Designing an antibody Fv against a DUF4406 domain-containing protein

Target sequence: MKGTIAYIAGPITGRLETYEQEFAAAAAHLKGLGAVVLNPAMLPIGLKSHQSYMNICLPMLREAEAIVMLPGWQDSKGAQMELDEARRIGMPVWHFIHHPPHGAAPTLEVMHHGQ

Starting heavy and light chains, each numbered sequentially: VH: EVQLVQSGAEVKKPGASVKVSCKASGYSIRRYYMYWVRQAPGQGLEWIGEINTRAGASNFNEKFKSRATLTVDTSTSTAYLELSSLRSEDTAVYYCARDDWFDYWGQGTLVTVSS VL: DIQMTQSPSSLSASVGDRVTITCKASQNIGSVVAWFQQKPGKAPKGLIYSASTLQSGVPSRFSGSGSGTDFTLTISSLQPEDFATYYCQQAYNDPYTFGQGTKVEIK

Predicted structure:
Amino acid sequence: MKGTIAYIAGPITGRLETYEQEFAAAAAHLKGLGAVVLNPAMLPIGLKSHQSYMNICLPMLREAEAIVMLPGWQDSKGAQMELDEARRIGMPVWHFIHHPPHGAAPTLEVMHHGQ
Amino acid sequence: EVQLVQSGAEVKKPGASVKVSCKASGYSIRRYYMYWVRQAPGQGLEWIGEINTRAGASNFNEKFKSRATLTVDTSTSTAYLELSSLRSEDTAVYYCARDDWFDYWGQGTLVTVSS
Amino acid sequence: DIQMTQSPSSLSASVGDRVTITCKASQNIGSVVAWFQQKPGKAPKGLIYSASTLQSGVPSRFSGSGSGTDFTLTISSLQPEDFATYYCQQAYNDPYTFGQGTKVEIK
Repeated sequence: MKGTIAYIAGPITGRLETYEQEFAAAAAHLKGLGAVVLNPAMLPIGLKSHQSYMNICLPMLREAEAIVMLPGWQDSKGAQMELDEARRIGMPVWHFIHHPPHGAAPTLEVMHHGQ
Repeated sequence: EVQLVQSGAEVKKPGASVKVSCKASGYSIRRYYMYWVRQAPGQGLEWIGEINTRAGASNFNEKFKSRATLTVDTSTSTAYLELSSLRSEDTAVYYCARDDWFDYWGQGTLVTVSS
Repeated sequence: DIQMTQSPSSLSASVGDRVTITCKASQNIGSVVAWFQQKPGKAPKGLIYSASTLQSGVPSRFSGSGSGTDFTLTISSLQPEDFATYYCQQAYNDPYTFGQGTKVEIK
């Protein structure tokens, strides 16, 4: 990840009260690996529609070199739209894996085609 | 269990306004966008608009933008649709639905507009 | 606006039949499609989201597939409770639009 521009994708809808903390933790981890992080959770909460967020976030994603999918992304429309775009432009896809039984640090794994 | 319970049927004259309520239970209303959809008798489904229940910001199908208002009262866990300047073609069942994927729907509120 | 066109508009089938309903988007929408079932006098019920993922509690005889512009809902073995109207919906761009519906009737 050193020097890589990484975009974080994950659930915001369904977590409107708490998503900032989850994205911030992922951003801190990626920065610790040497990445330049594009974090969409830094956008203000007052935009008028989901589409307004996507109109900013999809261009932001296109400036990244990798997308990192947070746990729970499978249920998130925004994350699915970002993944669709990343695959359309051939962007490497990673996902976070948490290991809760032992409190181990999250691991970053490559997500292969067709997942 | 997640439930969306709507206010009862209404009969209105052309030019009047209607306010339909949608009370959420089984989850925090602030966690998910709320959507509004209508269905005229014997016809398909038409999206009216959406509200970010944390921020209070709303967005509309252009067809309704000048006549529709969406609000949320988090203290009562209730979302509202108000539609003004009613016409006979506004006769429909009005639904609230939760989340970007419309996973839970209210039971519907029939609004009849007749002279 | 993105138009969603369903085929067929209606069909007659027997219990146990394999039923296929198609939906075509007027532009590429990736996998951002949902499917709904509606019975007379009832609210729509979510079946499939993100083109192929079953909503919680939906029987496994329902499946969805497709990406881009062409999407399919399949019922592998039709049951008596499956006679309803089915709608696809694009959730990609507002206004979020629904197909015109497919009525599935008993033969």

All structures here are computed models, and the binding outcomes are predictions drawn from them, not measurements.

1. The first candidate combines heavy A55L and light S50Y. In the baseline, our starting design, heavy A55 rests against target I45 and light S50 hydrogen-bonds to target Q80. The pair is predicted to make a far inferior binder. The leucine still meets I45 and the tyrosine reaches Q80 and D84, but heavy R54 loses I45. The added bulk may displace neighbors.

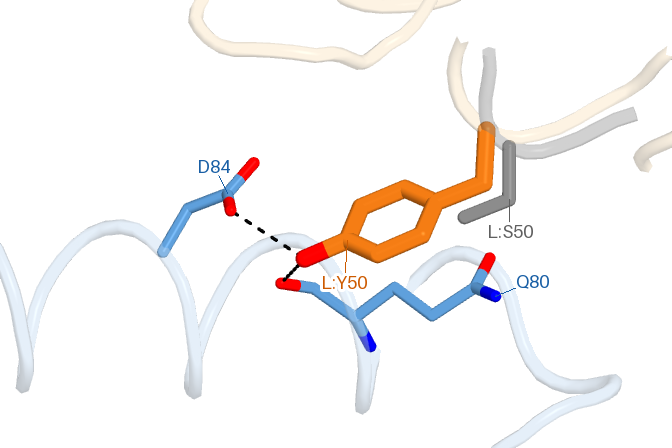
Light S50Y beside target Q80 and D84, with the old side chain gray, the new orange and target residues blue. These views use one predicted model apiece and draw its polar contacts as dashes; only those that persist from model to model count as bonds in the text.

2. Next are heavy Y32N and heavy D100S. Y32 lies against target G14, while D100 hydrogen-bonds to target T13 and touches K77. The modeled hold is looser than the baseline's. The asparagine keeps G14, but the serine only grazes G14 and D75. Removing an acid beside the target's lysine is a plausible cost.

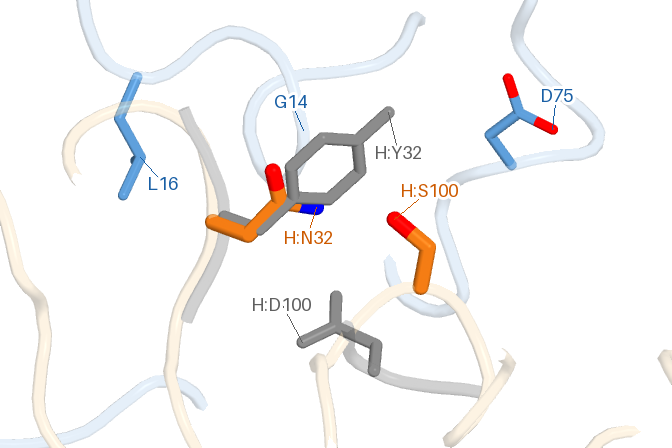
Heavy D100S and Y32N near target G14, L16 and D75, with the old binder overlaid on the new pose.

3. Heavy T53V changes a residue that brushes target L16, and light S31A removes a hydroxyl bonded to target Q80 and D84. Predicted affinity decreases. The valine finds no stable partner, the alanine keeps only a backbone bond to D84, and heavy R31 loses backbone bonds to target R15 and L16. Either replacement could be responsible.

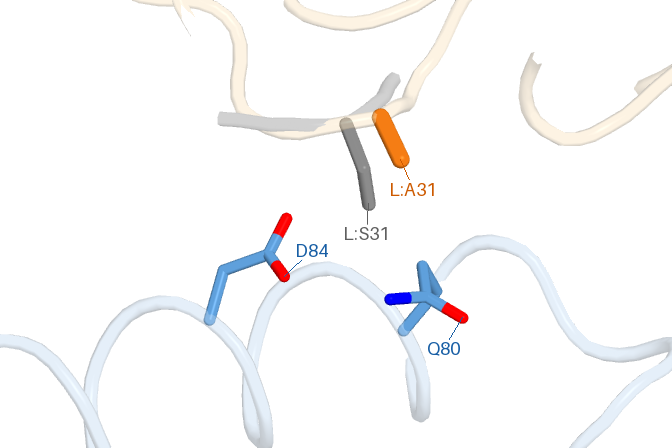
Light S31A beside target Q80 and D84.

4. Heavy R30K alters a salt bridge partner of target E17, and light Y92W enlarges a ring lying on target M81. This candidate's computed binding parallels the baseline's. Both interactions survive, probably because the charge and aromatic character do, although light S31 loses its side-chain bonds. The starting design remains the baseline.

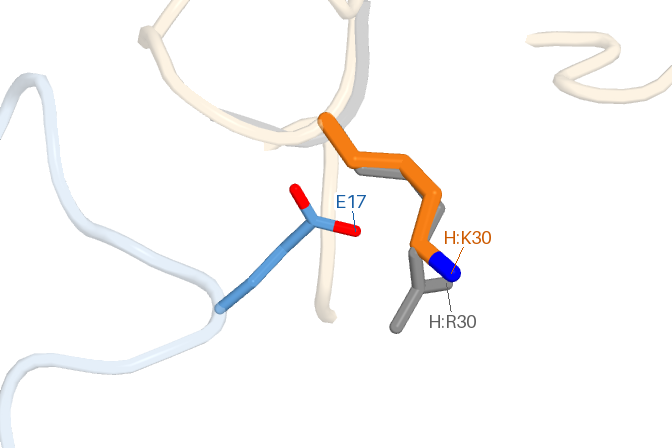
Heavy R30K beside target E17.

5. Heavy Y33W comes with light A91G. The tyrosine contacts target T13, L16 and H50; the alanine touches target K77 and bonds to it through the backbone. The replacements are expected to raise binding, and both carry forward. The tryptophan spans L16, S49, H50 and Y53, while the glycine keeps the backbone bond. The broader ring probably covers this patch better, though glycine may also give K77 room.

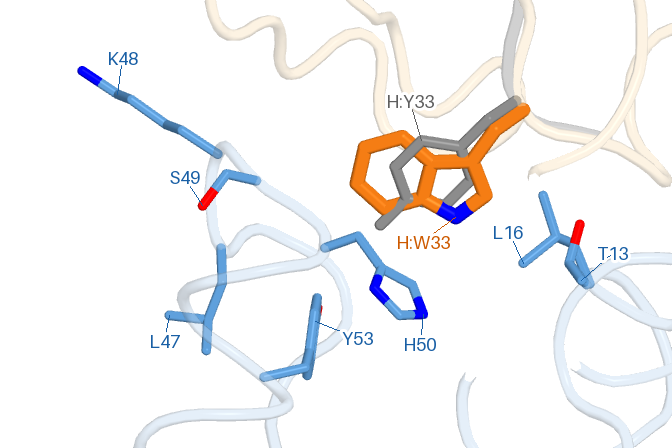
Heavy Y33W among target T13, L16, S49, H50 and Y53.

6. Light S31A is now paired with light V32R. The serine bonds to target D84, and the valine sits against target K77. The prediction is a large regression from the baseline. The model cannot place this binder reliably, so there are no contacts to interpret. An arginine beside K77 could bring both crowding and repulsion.

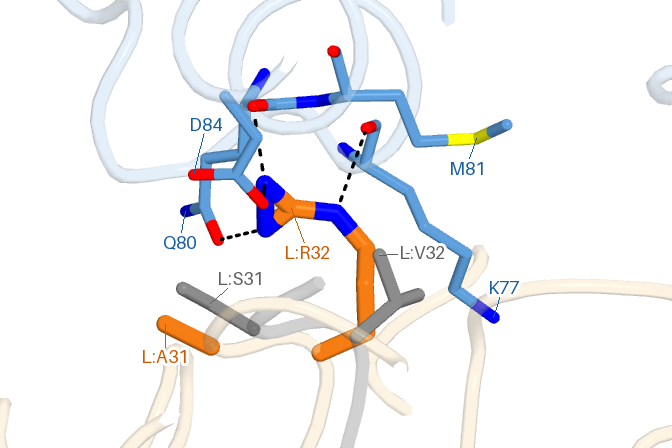
Light V32R and S31A near target K77, Q80, M81 and D84.

7. Light V32D puts an acid in place of that valine against target K77, and light D94E lengthens a residue touching target Q51. The candidate is predicted to be a much poorer binder. Both contacts persist, but no salt bridge to K77 appears, and light S31 loses its side-chain bond to target D84. Position 32 may need a nonpolar group, since a charge there is costly to bury.

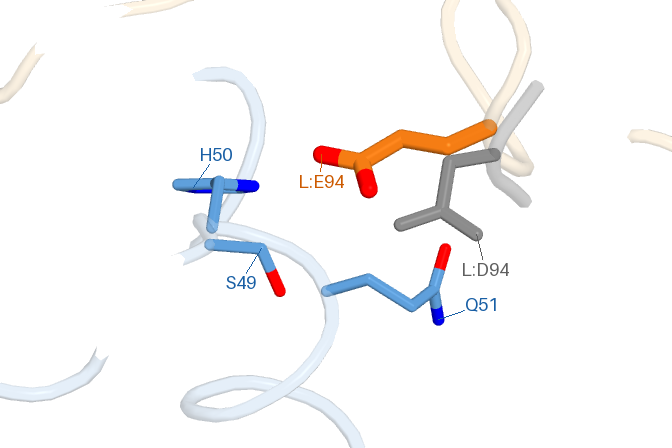
Light D94E beside target S49, H50 and Q51.

8. Heavy T53Q accompanies heavy R54G. T53 only skims target L16, whereas R54 bonds to its backbone, lies against L16 and I45, and forms a salt bridge with target E20. The predicted grip is far looser, and no dependable pose emerges. Losing so well-connected an arginine is the likeliest cause, though the glutamine may contribute.

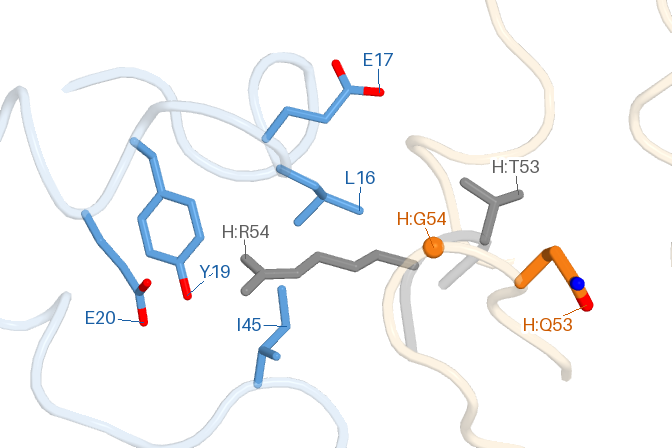
Heavy R54G and T53Q near target L16, E20 and I45.

9. Heavy S28K changes a residue at the fringe of target E17, and light S31G removes the side chain bonded to target D84. Computed affinity falls. The lysine forms no salt bridge, and the glycine retains only the backbone bond. Every replacement of light S31 has accompanied a predicted loss, suggesting its hydroxyl helps, though none was made alone.

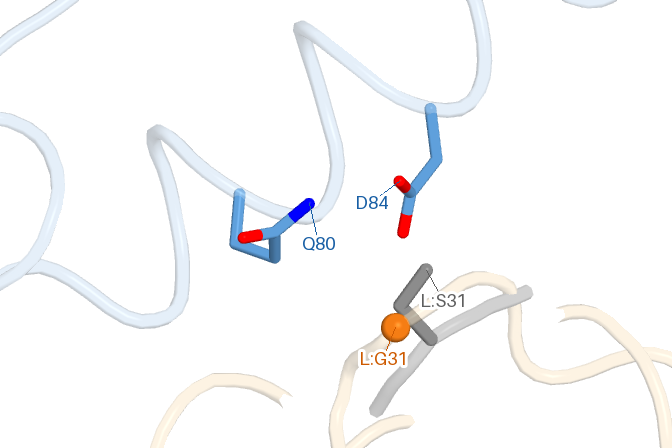
Light S31G beside target Q80 and D84.

10. Heavy W33Y takes the tryptophan off target L16, S49, H50 and Y53, while light Y96D replaces a ring loosely touching target H50, Q51 and K77. In the model, this candidate underperforms the baseline. The restored tyrosine holds only L16, and the aspartate merely brushes K77. This supports the larger ring at heavy 33, without isolating it.

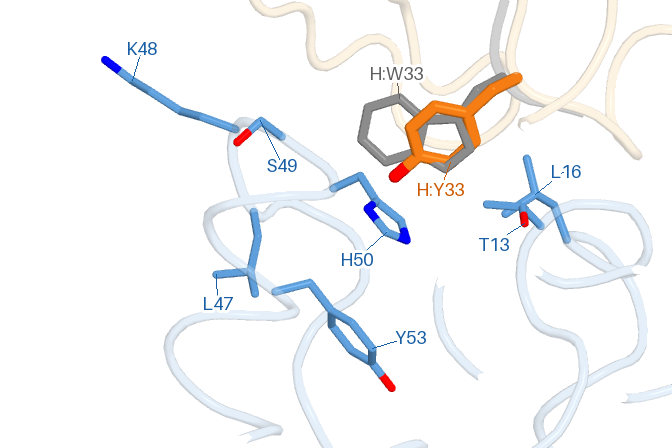
Heavy W33Y among target T13, L16, S49, H50 and Y53.

11. Heavy R54G returns, again removing the arginine that engages target L16, E20 and I45, now with light Y49D at a framework tyrosine bonded to target D75. Binding is expected to drop. The glycine makes no lasting contact, heavy W33 loses L16, and the aspartate only grazes target Q74. Beyond the missing arginine, an acid near D75 is probably unwelcome.

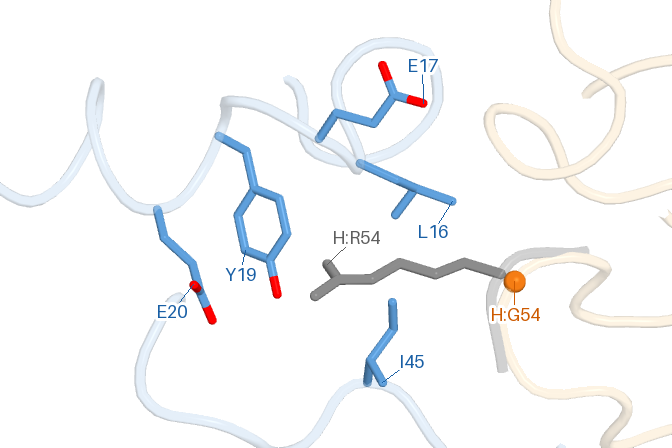
Heavy R54G near target L16, E20 and I45.

12. Heavy Y32S shortens the residue lying on target G14, and light Y96D again replaces the ring near target H50, Q51 and K77. The prediction shows essentially no change, so the baseline stays. The serine makes only glancing contacts, but this time the aspartate forms a salt bridge with K77. Either both positions are tolerant, or a gain offsets a loss.

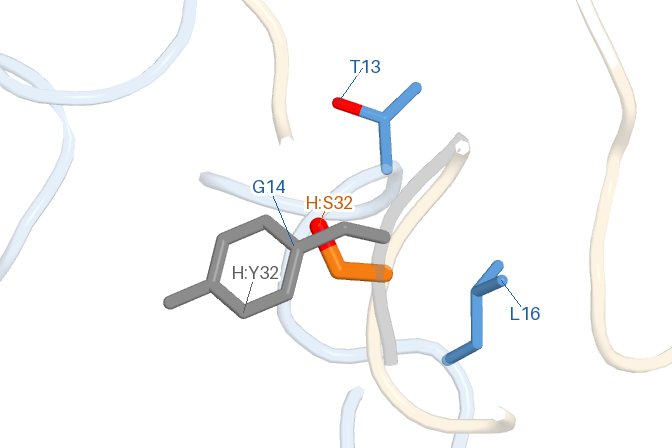
Heavy Y32S near target T13, G14 and L16.

13. Light Y49K replaces the tyrosine bonded to target D75, and light T53R a threonine with no persistent target contact. The result is predicted to be a superior binder and becomes the baseline. The lysine forms a salt bridge with D75, and the arginine reaches target W73 and Q74. Charge pairing and added surface could each help; the pairing also fits the poorer result with aspartate at light 49.

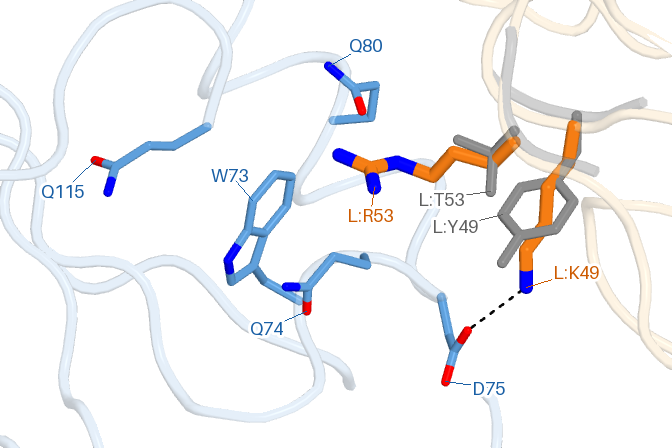
Light Y49K and T53R near target W73, Q74, D75 and Q80.

14. Heavy D100I and light Y96I put hydrocarbon in place of an acid touching target K77 and a tyrosine skirting H50, Q51 and K77. The modeled hold is much looser. Heavy I100 contacts T13 and K77, while light I96 has no regular partner. As with D100S, the lysine loses a neighboring acid, and isoleucine offers no polar substitute, which may explain the penalty.

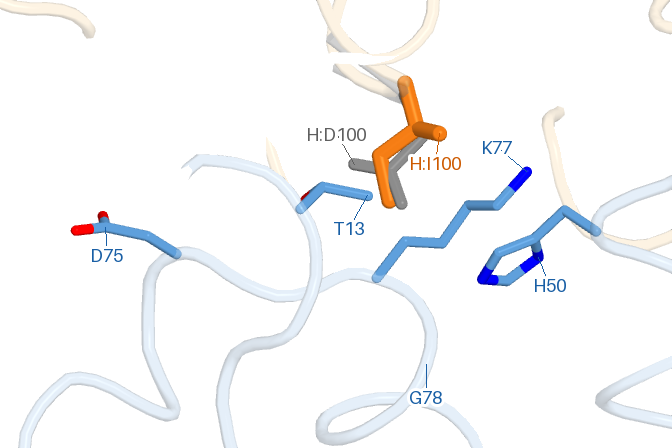
Heavy D100I near target T13, D75 and K77.

15. Heavy R31S is paired with light S50G. The arginine touches target E17 and makes backbone bonds with R15 and L16; the serine bonds to target Q80. Predicted affinity increases, and both replacements carry forward. Heavy S31 preserves the backbone pairing and hydrogen-bonds to E17, while light G50 nearly releases Q80. Smaller residues may let the loops seat better, consistent with the setback involving tyrosine at light 50.

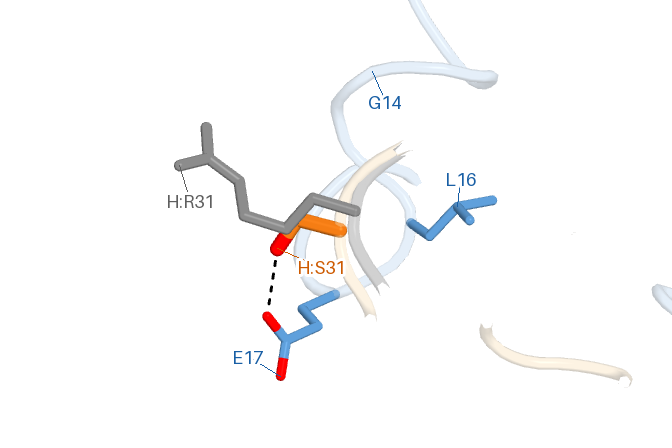
Heavy R31S near target G14, L16 and E17.

16. Heavy W33I replaces the ring covering target T13, L16, S49 and H50, and light G91D adds an acid where the backbone bonds to target K77. Computed binding falls far short of the baseline's. The aspartate gains a salt bridge with K77, but the isoleucine only brushes L16. Lost ring coverage probably outweighs the new bridge, though the aspartate may itself fit poorly.

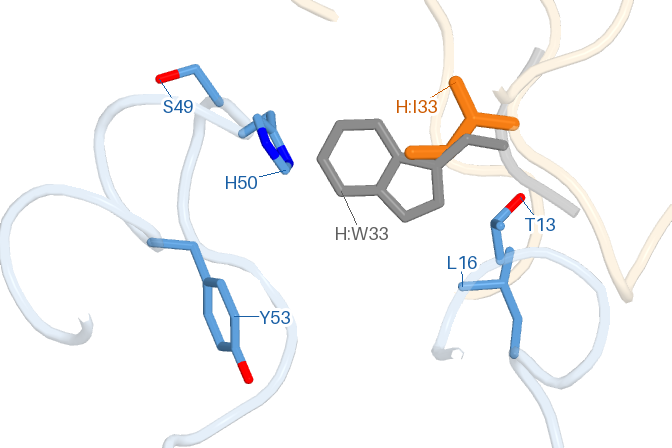
Heavy W33I among target T13, L16, S49, H50 and Y53.

The best design is candidate 15, carrying heavy R31S and Y33W with light Y49K, S50G, T53R and A91G. Its interface is confidently modeled, and it is predicted to bind far better than the start.

Final sequences: VH: EVQLVQSGAEVKKPGASVKVSCKASGYSIRSYWMYWVRQAPGQGLEWIGEINTRAGASNFNEKFKSRATLTVDTSTSTAYLELSSLRSEDTAVYYCARDDWFDYWGQGTLVTVSS VL: DIQMTQSPSSLSASVGDRVTITCKASQNIGSVVAWFQQKPGKAPKGLIKGASRLQSGVPSRFSGSGSGTDFTLTISSLQPEDFATYYCQQGYNDPYTFGQGTKVEIK

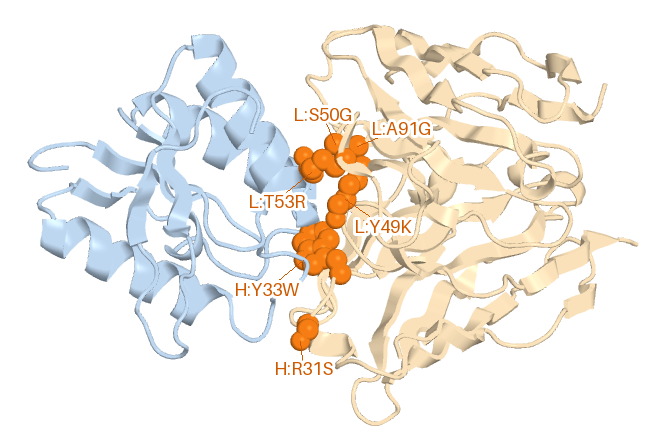
The final complex, target pale blue and binder pale orange, with side chains changed from the start as orange spheres.

For this target, the predictions favor a broad aromatic at heavy 33 over target L16, S49 and H50, and an arginine at heavy 54 reaching target E20 and I45. Heavy 30 suits a positive charge for target E17, while a serine suffices at heavy 31, whose backbone pairs with target R15 and L16. Around target K77, they favor aspartate at heavy 100, valine at light 32 and glycine at light 91. Target D75 and Q74 suit basic side chains at light 49 and 53, and target D84 suits serine at light 31.

The models argue against shrinking heavy 33 or 54, removing the acid at heavy 100, charging light 32, placing an acid at light 49, or adding bulk at light 50. Because every replacement came with a partner, these preferences remain inferences.